Designing an antibody Fv against a HicA family toxin

An arginine on one of the target's helices stands out at this site, because both chains of the starting antibody converge on it. The target is a bacterial HicA family toxin from a type II toxin-antitoxin system.

Target sequence: MRVLSGKAVCQILKRHGFVQIRQRGSHVIMQKKSSNSTITVPVPNHSELKIGTLRSIIRQCGIAKAEFD

Starting design: VH: EVQLVQSGAEVKKPGASVKVSCKASGYTSSDHYMHWVRQAPGQGLEWIGGILPSLDIRKYRQKFQGRVTMTADTSTSTVYMELSSLRSEDTAVYYCARPPGDYSPDDPDYGLAVWGQGTLVTVSS VL: DVQVTQSPSSLSASVGDRVTITCRSSQSVALSENENFLSWYLHKPGKAPQLLIYEASNRASGVPDRFSGSGSGTDFTLTISSLQPEDFATYYCMQGFKTPYTFGQGTKVEIK

Predicted starting complex, target first:
Amino acid sequence: MRVLSGKAVCQILKRHGFVQIRQRGSHVIMQKKSSNSTITVPVPNHSELKIGTLRSIIRQCGIAKAEFD
Amino acid sequence: EVQLVQSGAEVKKPGASVKVSCKASGYTSSDHYMHWVRQAPGQGLEWIGGILPSLDIRKYRQKFQGRVTMTADTSTSTVYMELSSLRSEDTAVYYCARPPGDYSPDDPDYGLAVWGQGTLVTVSS
Amino acid sequence: DVQVTQSPSSLSASVGDRVTITCRSSQSVALSENENFLSWYLHKPGKAPQLLIYEASNRASGVPDRFSGSGSGTDFTLTISSLQPEDFATYYCMQGFKTPYTFGQGTKVEIK
Repeated sequence: MRVLSGKAVCQILKRHGFVQIRQRGSHVIMQKKSSNSTITVPVPNHSELKIGTLRSIIRQCGIAKAEFD
Repeated sequence: EVQLVQSGAEVKKPGASVKVSCKASGYTSSDHYMHWVRQAPGQGLEWIGGILPSLDIRKYRQKFQGRVTMTADTSTSTVYMELSSLRSEDTAVYYCARPPGDYSPDDPDYGLAVWGQGTLVTVSS
Repeated sequence: DVQVTQSPSSLSASVGDRVTITCRSSQSVALSENENFLSWYLHKPGKAPQLLIYEASNRASGVPDRFSGSGSGTDFTLTISSLQPEDFATYYCMQGFKTPYTFGQGTKVEIK
């Protein structure tokens, strides 16, 4: 698993149907809605995300881990 | 050490609403989801949803979407779960639960380590 | 949704017995080979559930070492190496990988 910025993660999320719905402090709140599902993922706006934070984002977003390699 | 204290038992009629509180006390070094889980008589545990107050994020199990609202009052370290349009099958013990208070992004996922004492909600005509 | 199924639904055992409970998810709850988002809980009537195992194999703080967890992907096991009187309870696994989070139906461990 490589080092990613919050910006890079948000771009990956955007390619998979997420949009920014707001920002709270240093966190960008990304959301994907469908007819029966809403997924909301906070992404720290840092130049380098900690590995635990990246793992948490990948788990929450439902996108294949390979997309973050 | 985080402790969770819930509001007392409630008796409601079908069609009413109930609002259960969960107050956190003790040391907390980070903001985490507060989850709600229920157990109906003779049934297993059922996750209802959760709220992350610092970022104003809510997650609800689909079957409760439209009937459940989770809110927080950060000044009192209290979260609330309101369930509306109550039916007899909503009779259950409702628990709040969360990860440990001393959490960081690099820590293992501790699961639901801290639980409130439970709140019995009885829905009867 | 990820379905989680426990086996057995109930069992009878004596103090000192080795007890094994299995949990199977309908899809992988692993982010990677070593990152499995499966936890185990003990629940007694009138009390709140108690976390025993997190991330498939890690004992929660204060949990006796007779409790152990193993498995990966979709198949997980809780083992109680030597059953004690206080271990008669209902046990649940829960997947925390993908919302909605889901519990197994429970395994009731009863005194023989």

All structures and binding effects here are computed, not measured. Binder residues carry HC (heavy chain) or LC (light chain), and unprefixed residues are the target's. Numbering is sequential along each chain.

The central arginine is Arg59. At the start it pairs with HC Asp109, lies against LC Phe37 and LC Phe97, and hydrogen-bonds to the backbone of LC Gly96. Each new design is made from, and compared with, the best so far, called the working design.

1. Does the HC S54I/I57D design hold on to the target more tightly? Result: Seemingly not; its predicted grip loosens greatly. No reliable bound arrangement emerges. HC Ser54 only grazes Arg24, but HC Ile57 rests on Ile29, Thr40 and Pro42, a largely nonpolar patch where a charged aspartate is probably costly. The starting design stays.

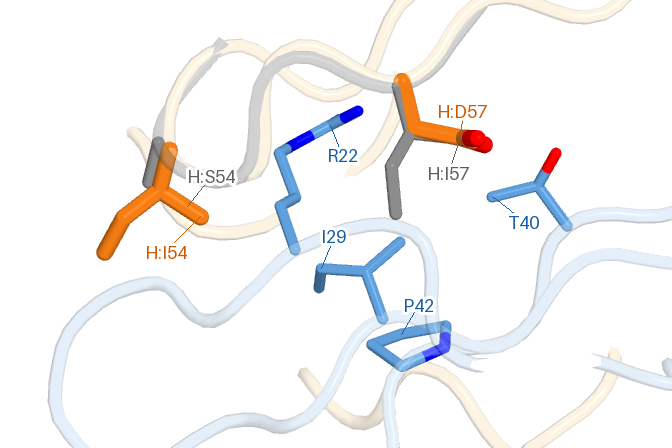
HC S54I/I57D overlaid on the earlier pose near Arg22, Ile29, Thr40 and Pro42, with old side chains gray, new ones orange and target residues blue. The close-ups each come from a single predicted structure, whose polar contacts are dashed; the text counts only contacts that most of the models share.

2. What impact does HC L55F/P105S with LC K98R have on binding strength? Result: Predicted strength increases. LC Arg98 hydrogen-bonds to the backbone of Arg59, whereas the lysine has no lasting contact. HC Phe55 keeps the backbone bond to Arg22 and trades contact with Arg24 for Ile29, while HC Ser105 touches Thr53 as proline does. The new bond plausibly helps, but no swap is isolated. All three enter the working design.

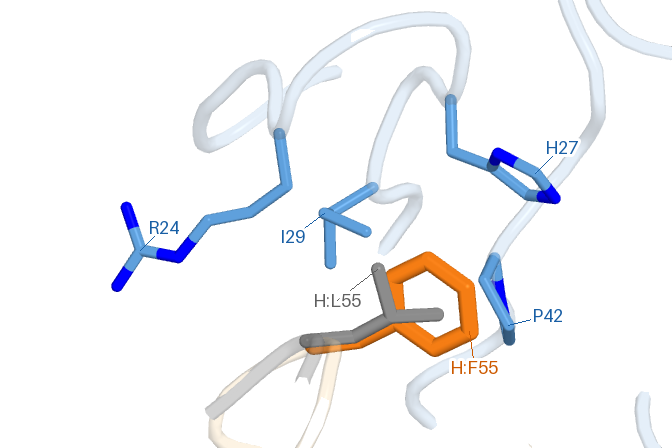
HC L55F beside Arg24, His27, Ile29 and Pro42.

3. Is HC S105I with LC E35R enhancing, neutral or detrimental for affinity? Result: Strongly detrimental, by prediction. The complex cannot be placed with confidence. LC Glu35 forms a salt bridge with Arg55, so arginine there would likely turn attraction into repulsion. The branched HC Ile105 may also crowd Thr53.

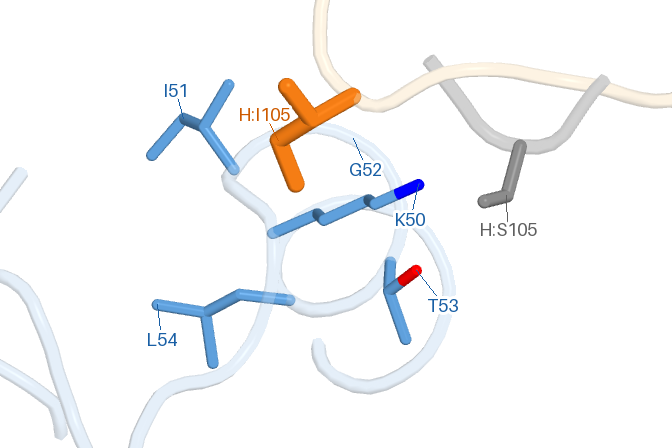
HC S105I overlaid on the earlier pose, with the target stretch from Lys50 to Leu54.

4. What does LC L31M/G96P do to affinity for the target? Result: It raises predicted affinity. LC Met31 lies against Arg55 and Ile58, as leucine does, and touches Arg59 in place of Lys65. Its longer, flexible side chain may fit better along the arginines' nonpolar stems. LC Pro96 preserves the backbone bond to Arg59. Both swaps are carried forward, their separate shares unknown.

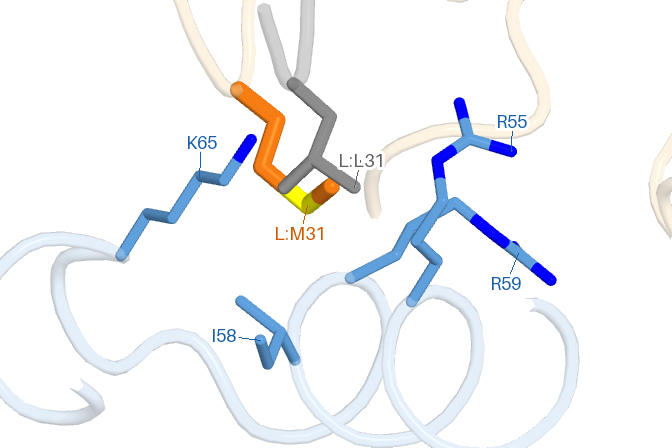
LC L31M among Arg55, Ile58, Arg59 and Lys65.

5. A basic question, perhaps, but what does HC S104D with LC P96G do to affinity? Result: It is predicted to raise it. HC Ser104 only skims Lys50 and Thr53, whereas aspartate hydrogen-bonds to His27. HC Tyr33 and HC Tyr103 gain bonds to Gln60, and HC Ser105 bonds backbone to backbone with Gly52, suggesting a better seated loop. HC Leu52 leaves Pro42 and LC Tyr101 loses its bond to Arg59, but the restored LC Gly96 keeps its own. This becomes the working design.

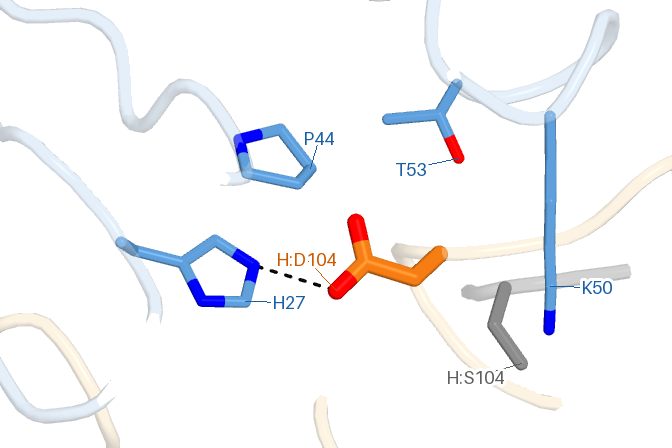
HC S104D with His27, Pro44, Lys50 and Thr53.

6. Does HC D104N with LC R98Y give a tighter hold? Result: Seemingly not; the modelled grip is far looser. HC Asn104 still bonds to His27, but LC Tyr98 gives up arginine's bonds to the Ile58 and Arg59 backbone and its contact with Gly62. HC Tyr103 and HC Ser105 also lose hydrogen bonds, so either chain could be responsible.

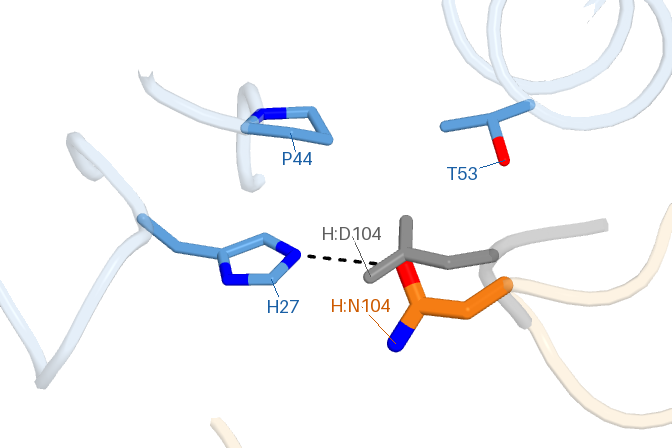
HC D104N near His27, Pro44 and Thr53.

7. How does HC S54D/I57Q affect binding strength? Result: Computed strength decreases. HC Asp54 grazes Arg24 just as serine does, forming no salt bridge. HC Gln57 keeps Thr40 and Pro42 and adds Ile29, yet HC Phe55 and HC Asp56 lose their backbone bonds to Arg22. The swaps may shift the loop out of alignment.

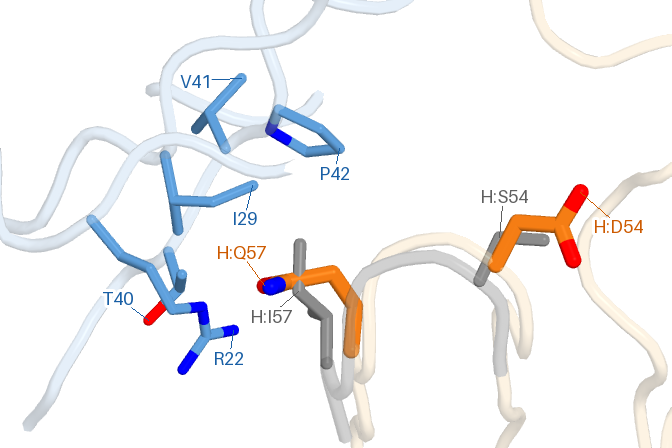
HC S54D/I57Q facing Arg22, Ile29, Thr40 and Pro42.

8. How should HC D56G with LC M31L be classed: enhancing, neutral or detrimental? Result: Highly detrimental to predicted affinity. HC Gly56 loses both the salt bridge to Arg24 and the backbone bond to Arg22, and LC Leu31 no longer reaches Arg59. HC Ser105 and HC Asp106 shed contacts too. New ones, including a backbone bond from HC Ser54 to Arg24, apparently do not compensate.

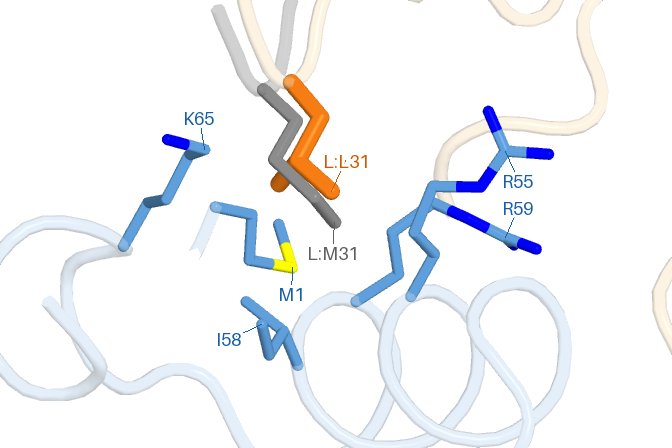
LC M31L with Met1, Arg55, Ile58, Arg59 and Lys65.

9. What happens to affinity with LC M31L/S32N/F97L? Result: It falls steeply in the prediction. LC Met31 spans Arg55, Ile58, Arg59 and Lys65 in the working design, while leucine here retains only Ile58. LC Asn32 and LC Leu97 all but lose Lys65 and Arg59, respectively. Thinner light-chain packing is a likely cause, along with hydrogen bonds lost from HC Tyr103 and HC Ser105.

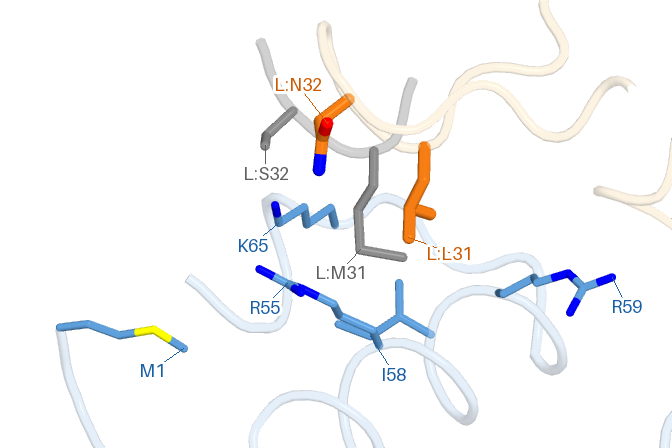
LC M31L/S32N beside Arg55, Ile58, Arg59 and Lys65.

10. Does the design with HC Y103E/D109R and LC G96L grip more tightly? Result: Seemingly not; its expected hold is much weaker. No dependable pose is found. The swaps remove the HC Tyr103 ring from Pro42 and Thr53, replace Arg59's salt-bridge partner with a like charge, and add bulk where LC Gly96 meets Arg59. Any of these could be disruptive.

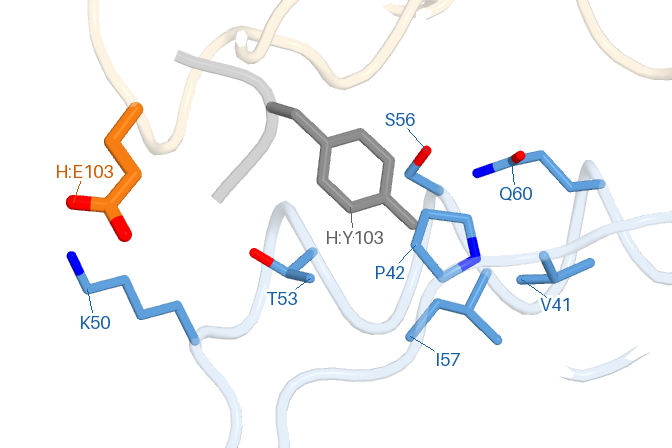
HC Y103E overlaid on the earlier pose near Pro42, Thr53, Ser56 and Gln60.

11. What is the impact of LC F37Y/R98T on binding strength? Result: Predicted strength drops sharply. LC Tyr37 lies against Arg59 as phenylalanine does, but LC Thr98 makes no lasting contact, and LC Ser32 slips off Lys65. Threonine is probably too short to reach the backbone that arginine binds, though a cost from tyrosine's hydroxyl cannot be excluded.

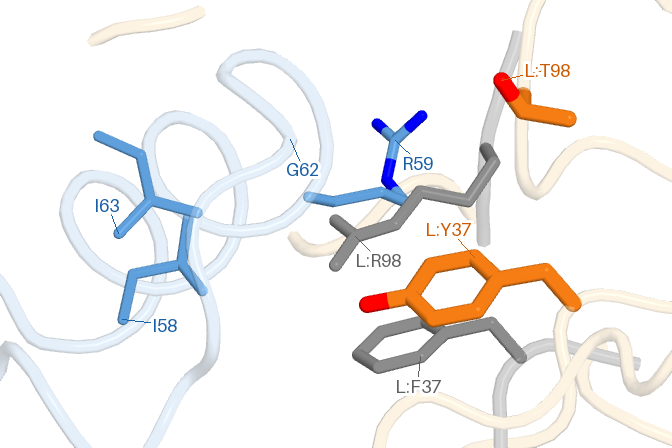
LC F37Y/R98T with Ile58, Arg59, Gly62 and Ile63.

12. Is HC I57L/S105D with LC F37P enhancing, neutral or detrimental? Result: Severely detrimental to computed affinity. The bound arrangement is too uncertain to show new contacts. LC Pro37 removes a ring from Arg59 and may distort its loop, HC Asp105 adds charge where serine bonds to Gly52 and Thr53, and HC Leu57 reshapes the side chain facing Thr40 and Pro42.

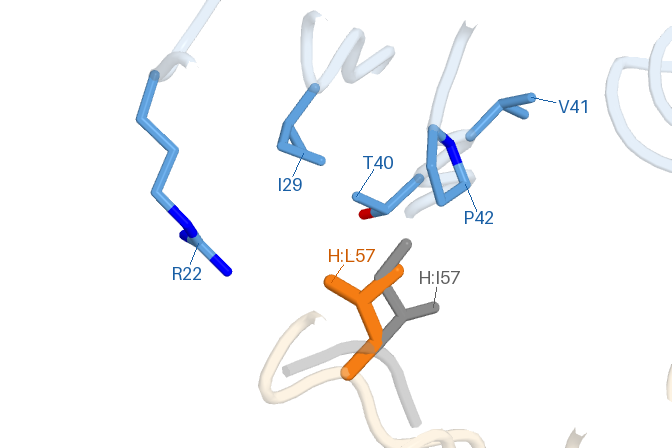
HC I57L near Arg22, Ile29, Thr40 and Pro42.

13. What does HC D56E/S105Y with LC S32I do to affinity? Result: It greatly lowers predicted affinity. HC Glu56 keeps the Arg24 salt bridge but loses the backbone bond to Arg22, while LC Ile32 still touches Lys65. HC Tyr105 gains contacts including His27, Pro42 and Pro44, yet serine's backbone bonds to Gly52 and Thr53 vanish and HC Tyr103 leaves Pro42. The new ring may displace better interactions than it makes.

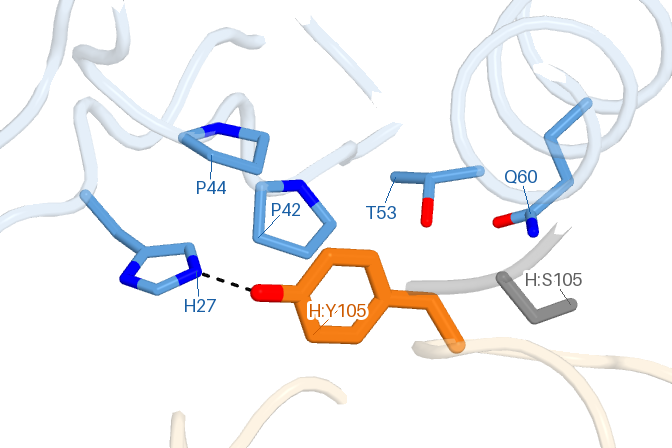
HC S105Y, with the old binder overlaid on the new pose, near His27, Pro42, Pro44, Thr53 and Gln60.

14. Put simply, what does HC I57F with LC R98G do to affinity? Result: It is expected to reduce it greatly. HC Phe57 adds Ile29 to isoleucine's contacts, but LC Gly98 has no side chain to reach Ile58, Arg59 or Gly62. HC Asp104 also loses its bond to His27. These losses seem to outweigh the extra packing.

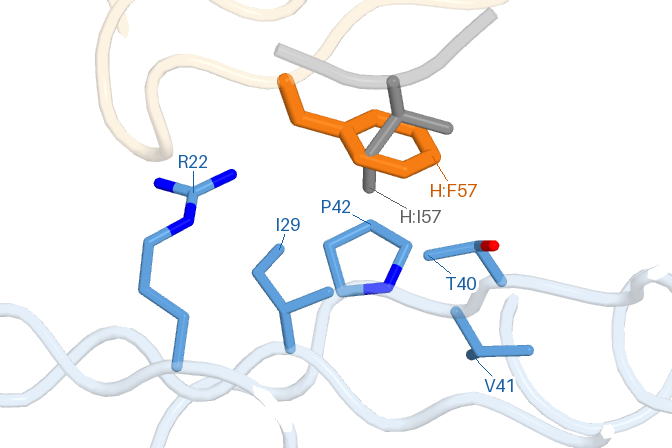
HC I57F facing Arg22, Ile29, Thr40 and Pro42.

15. Does HC D56Y with LC E35L tighten the hold on the target? Result: Seemingly not; the predicted grip loosens. HC Tyr56 and LC Leu35 still rest against Arg24 and Arg55, respectively, but both salt bridges and a backbone bond to Arg22 disappear. The remaining packing may cushion the loss of charge pairing.

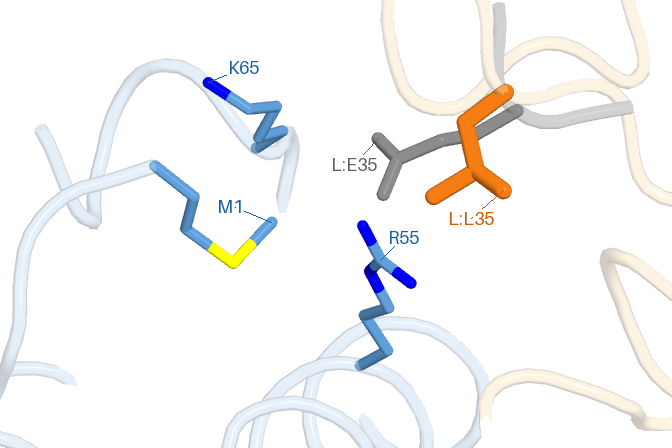
LC E35L with Met1, Arg55 and Lys65.

16. How does binding strength respond to LC M31L/E35D? Result: Modelled strength decreases greatly. The shorter LC Asp35 keeps the salt bridge to Arg55 but no longer lies along it, and both LC Leu31 and HC Asp109 lack the earlier packing against Arg59. Close fit may matter alongside charge, although the contacts do not fully explain so large a drop.

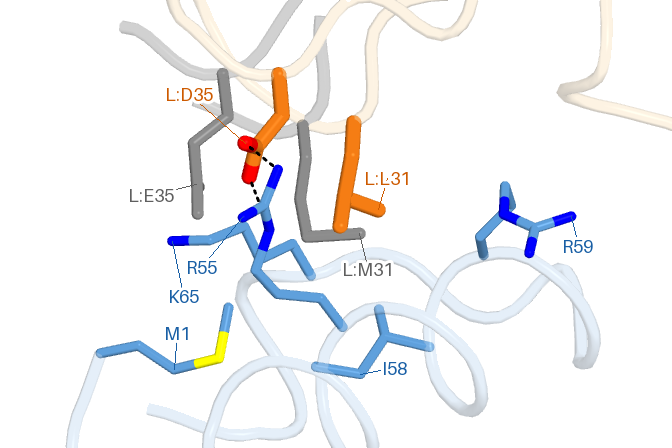
LC M31L/E35D among Arg55, Ile58, Arg59 and Lys65.

17. Is the effect of HC F55L with LC R98I enhancing, neutral or detrimental? Result: Strongly detrimental to predicted affinity. HC Leu55 keeps Arg22, His27 and Pro42 but loses Ile29, and HC Asp104 switches its bond from His27 to Thr53. LC Ile98, whose side chain cannot donate hydrogen bonds, makes no lasting contact, which probably contributes.

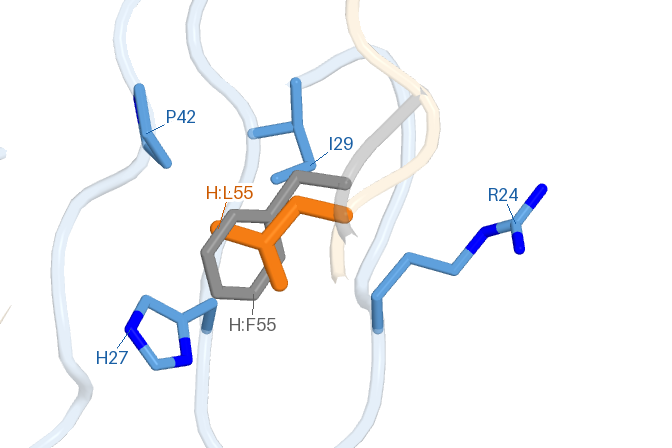
HC F55L beside Arg24, His27, Ile29 and Pro42.

The best overall is design 5, which differs from the start by HC L55F/S104D/P105S and LC L31M/K98R. It is predicted to bind far better than the starting design, and its interface is modelled with confidence.

Final design: VH: EVQLVQSGAEVKKPGASVKVSCKASGYTSSDHYMHWVRQAPGQGLEWIGGILPSFDIRKYRQKFQGRVTMTADTSTSTVYMELSSLRSEDTAVYYCARPPGDYDSDDPDYGLAVWGQGTLVTVSS VL: DVQVTQSPSSLSASVGDRVTITCRSSQSVAMSENENFLSWYLHKPGKAPQLLIYEASNRASGVPDRFSGSGSGTDFTLTISSLQPEDFATYYCMQGFRTPYTFGQGTKVEIK

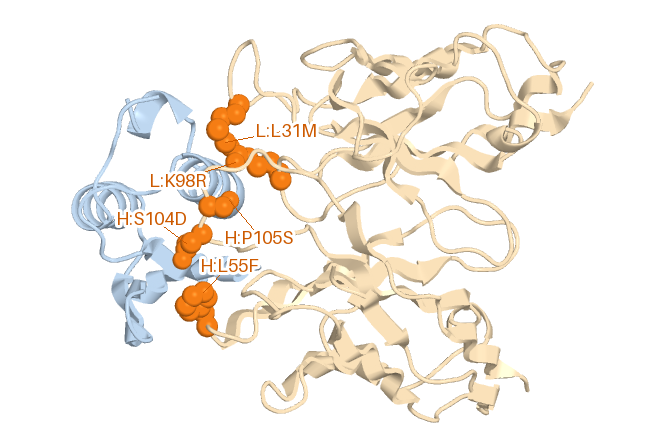
The whole final complex, with the target pale blue, the binder pale orange and side chains that differ from the start as orange spheres.

What does this target want from a binder? Because the swaps come in groups, preferences at single positions are inferences. The predictions favor enclosing Arg59 with an acid at HC 109, aromatic rings at LC 37 and LC 97, and the backbone of LC 96. They also favor a flexible methionine at LC 31, lying along the helix, and arginine at LC 98, the only residue tried there that bonds to the target's backbone.

For the other arginines, they favor acids of a particular length: aspartate at HC 56 for Arg24 and glutamate at LC 35 for Arg55. The strand surface around Ile29 and Pro42 suits nonpolar HC Phe55 and HC Ile57, with that loop's backbone bonded to Arg22. HC Asp104 meets His27, a small HC Ser105 pairs its backbone with Gly52 and Thr53, and HC Tyr33, HC Lys59 and HC Tyr103 bond to Gln60.

The predictions disfavor reversing the acids that face arginines, putting polar residues at HC 57, enlarging HC 105 and trimming the packing around Arg55 and Arg59. Designs that gain side-chain contacts while giving up backbone hydrogen bonds repeatedly fare worse.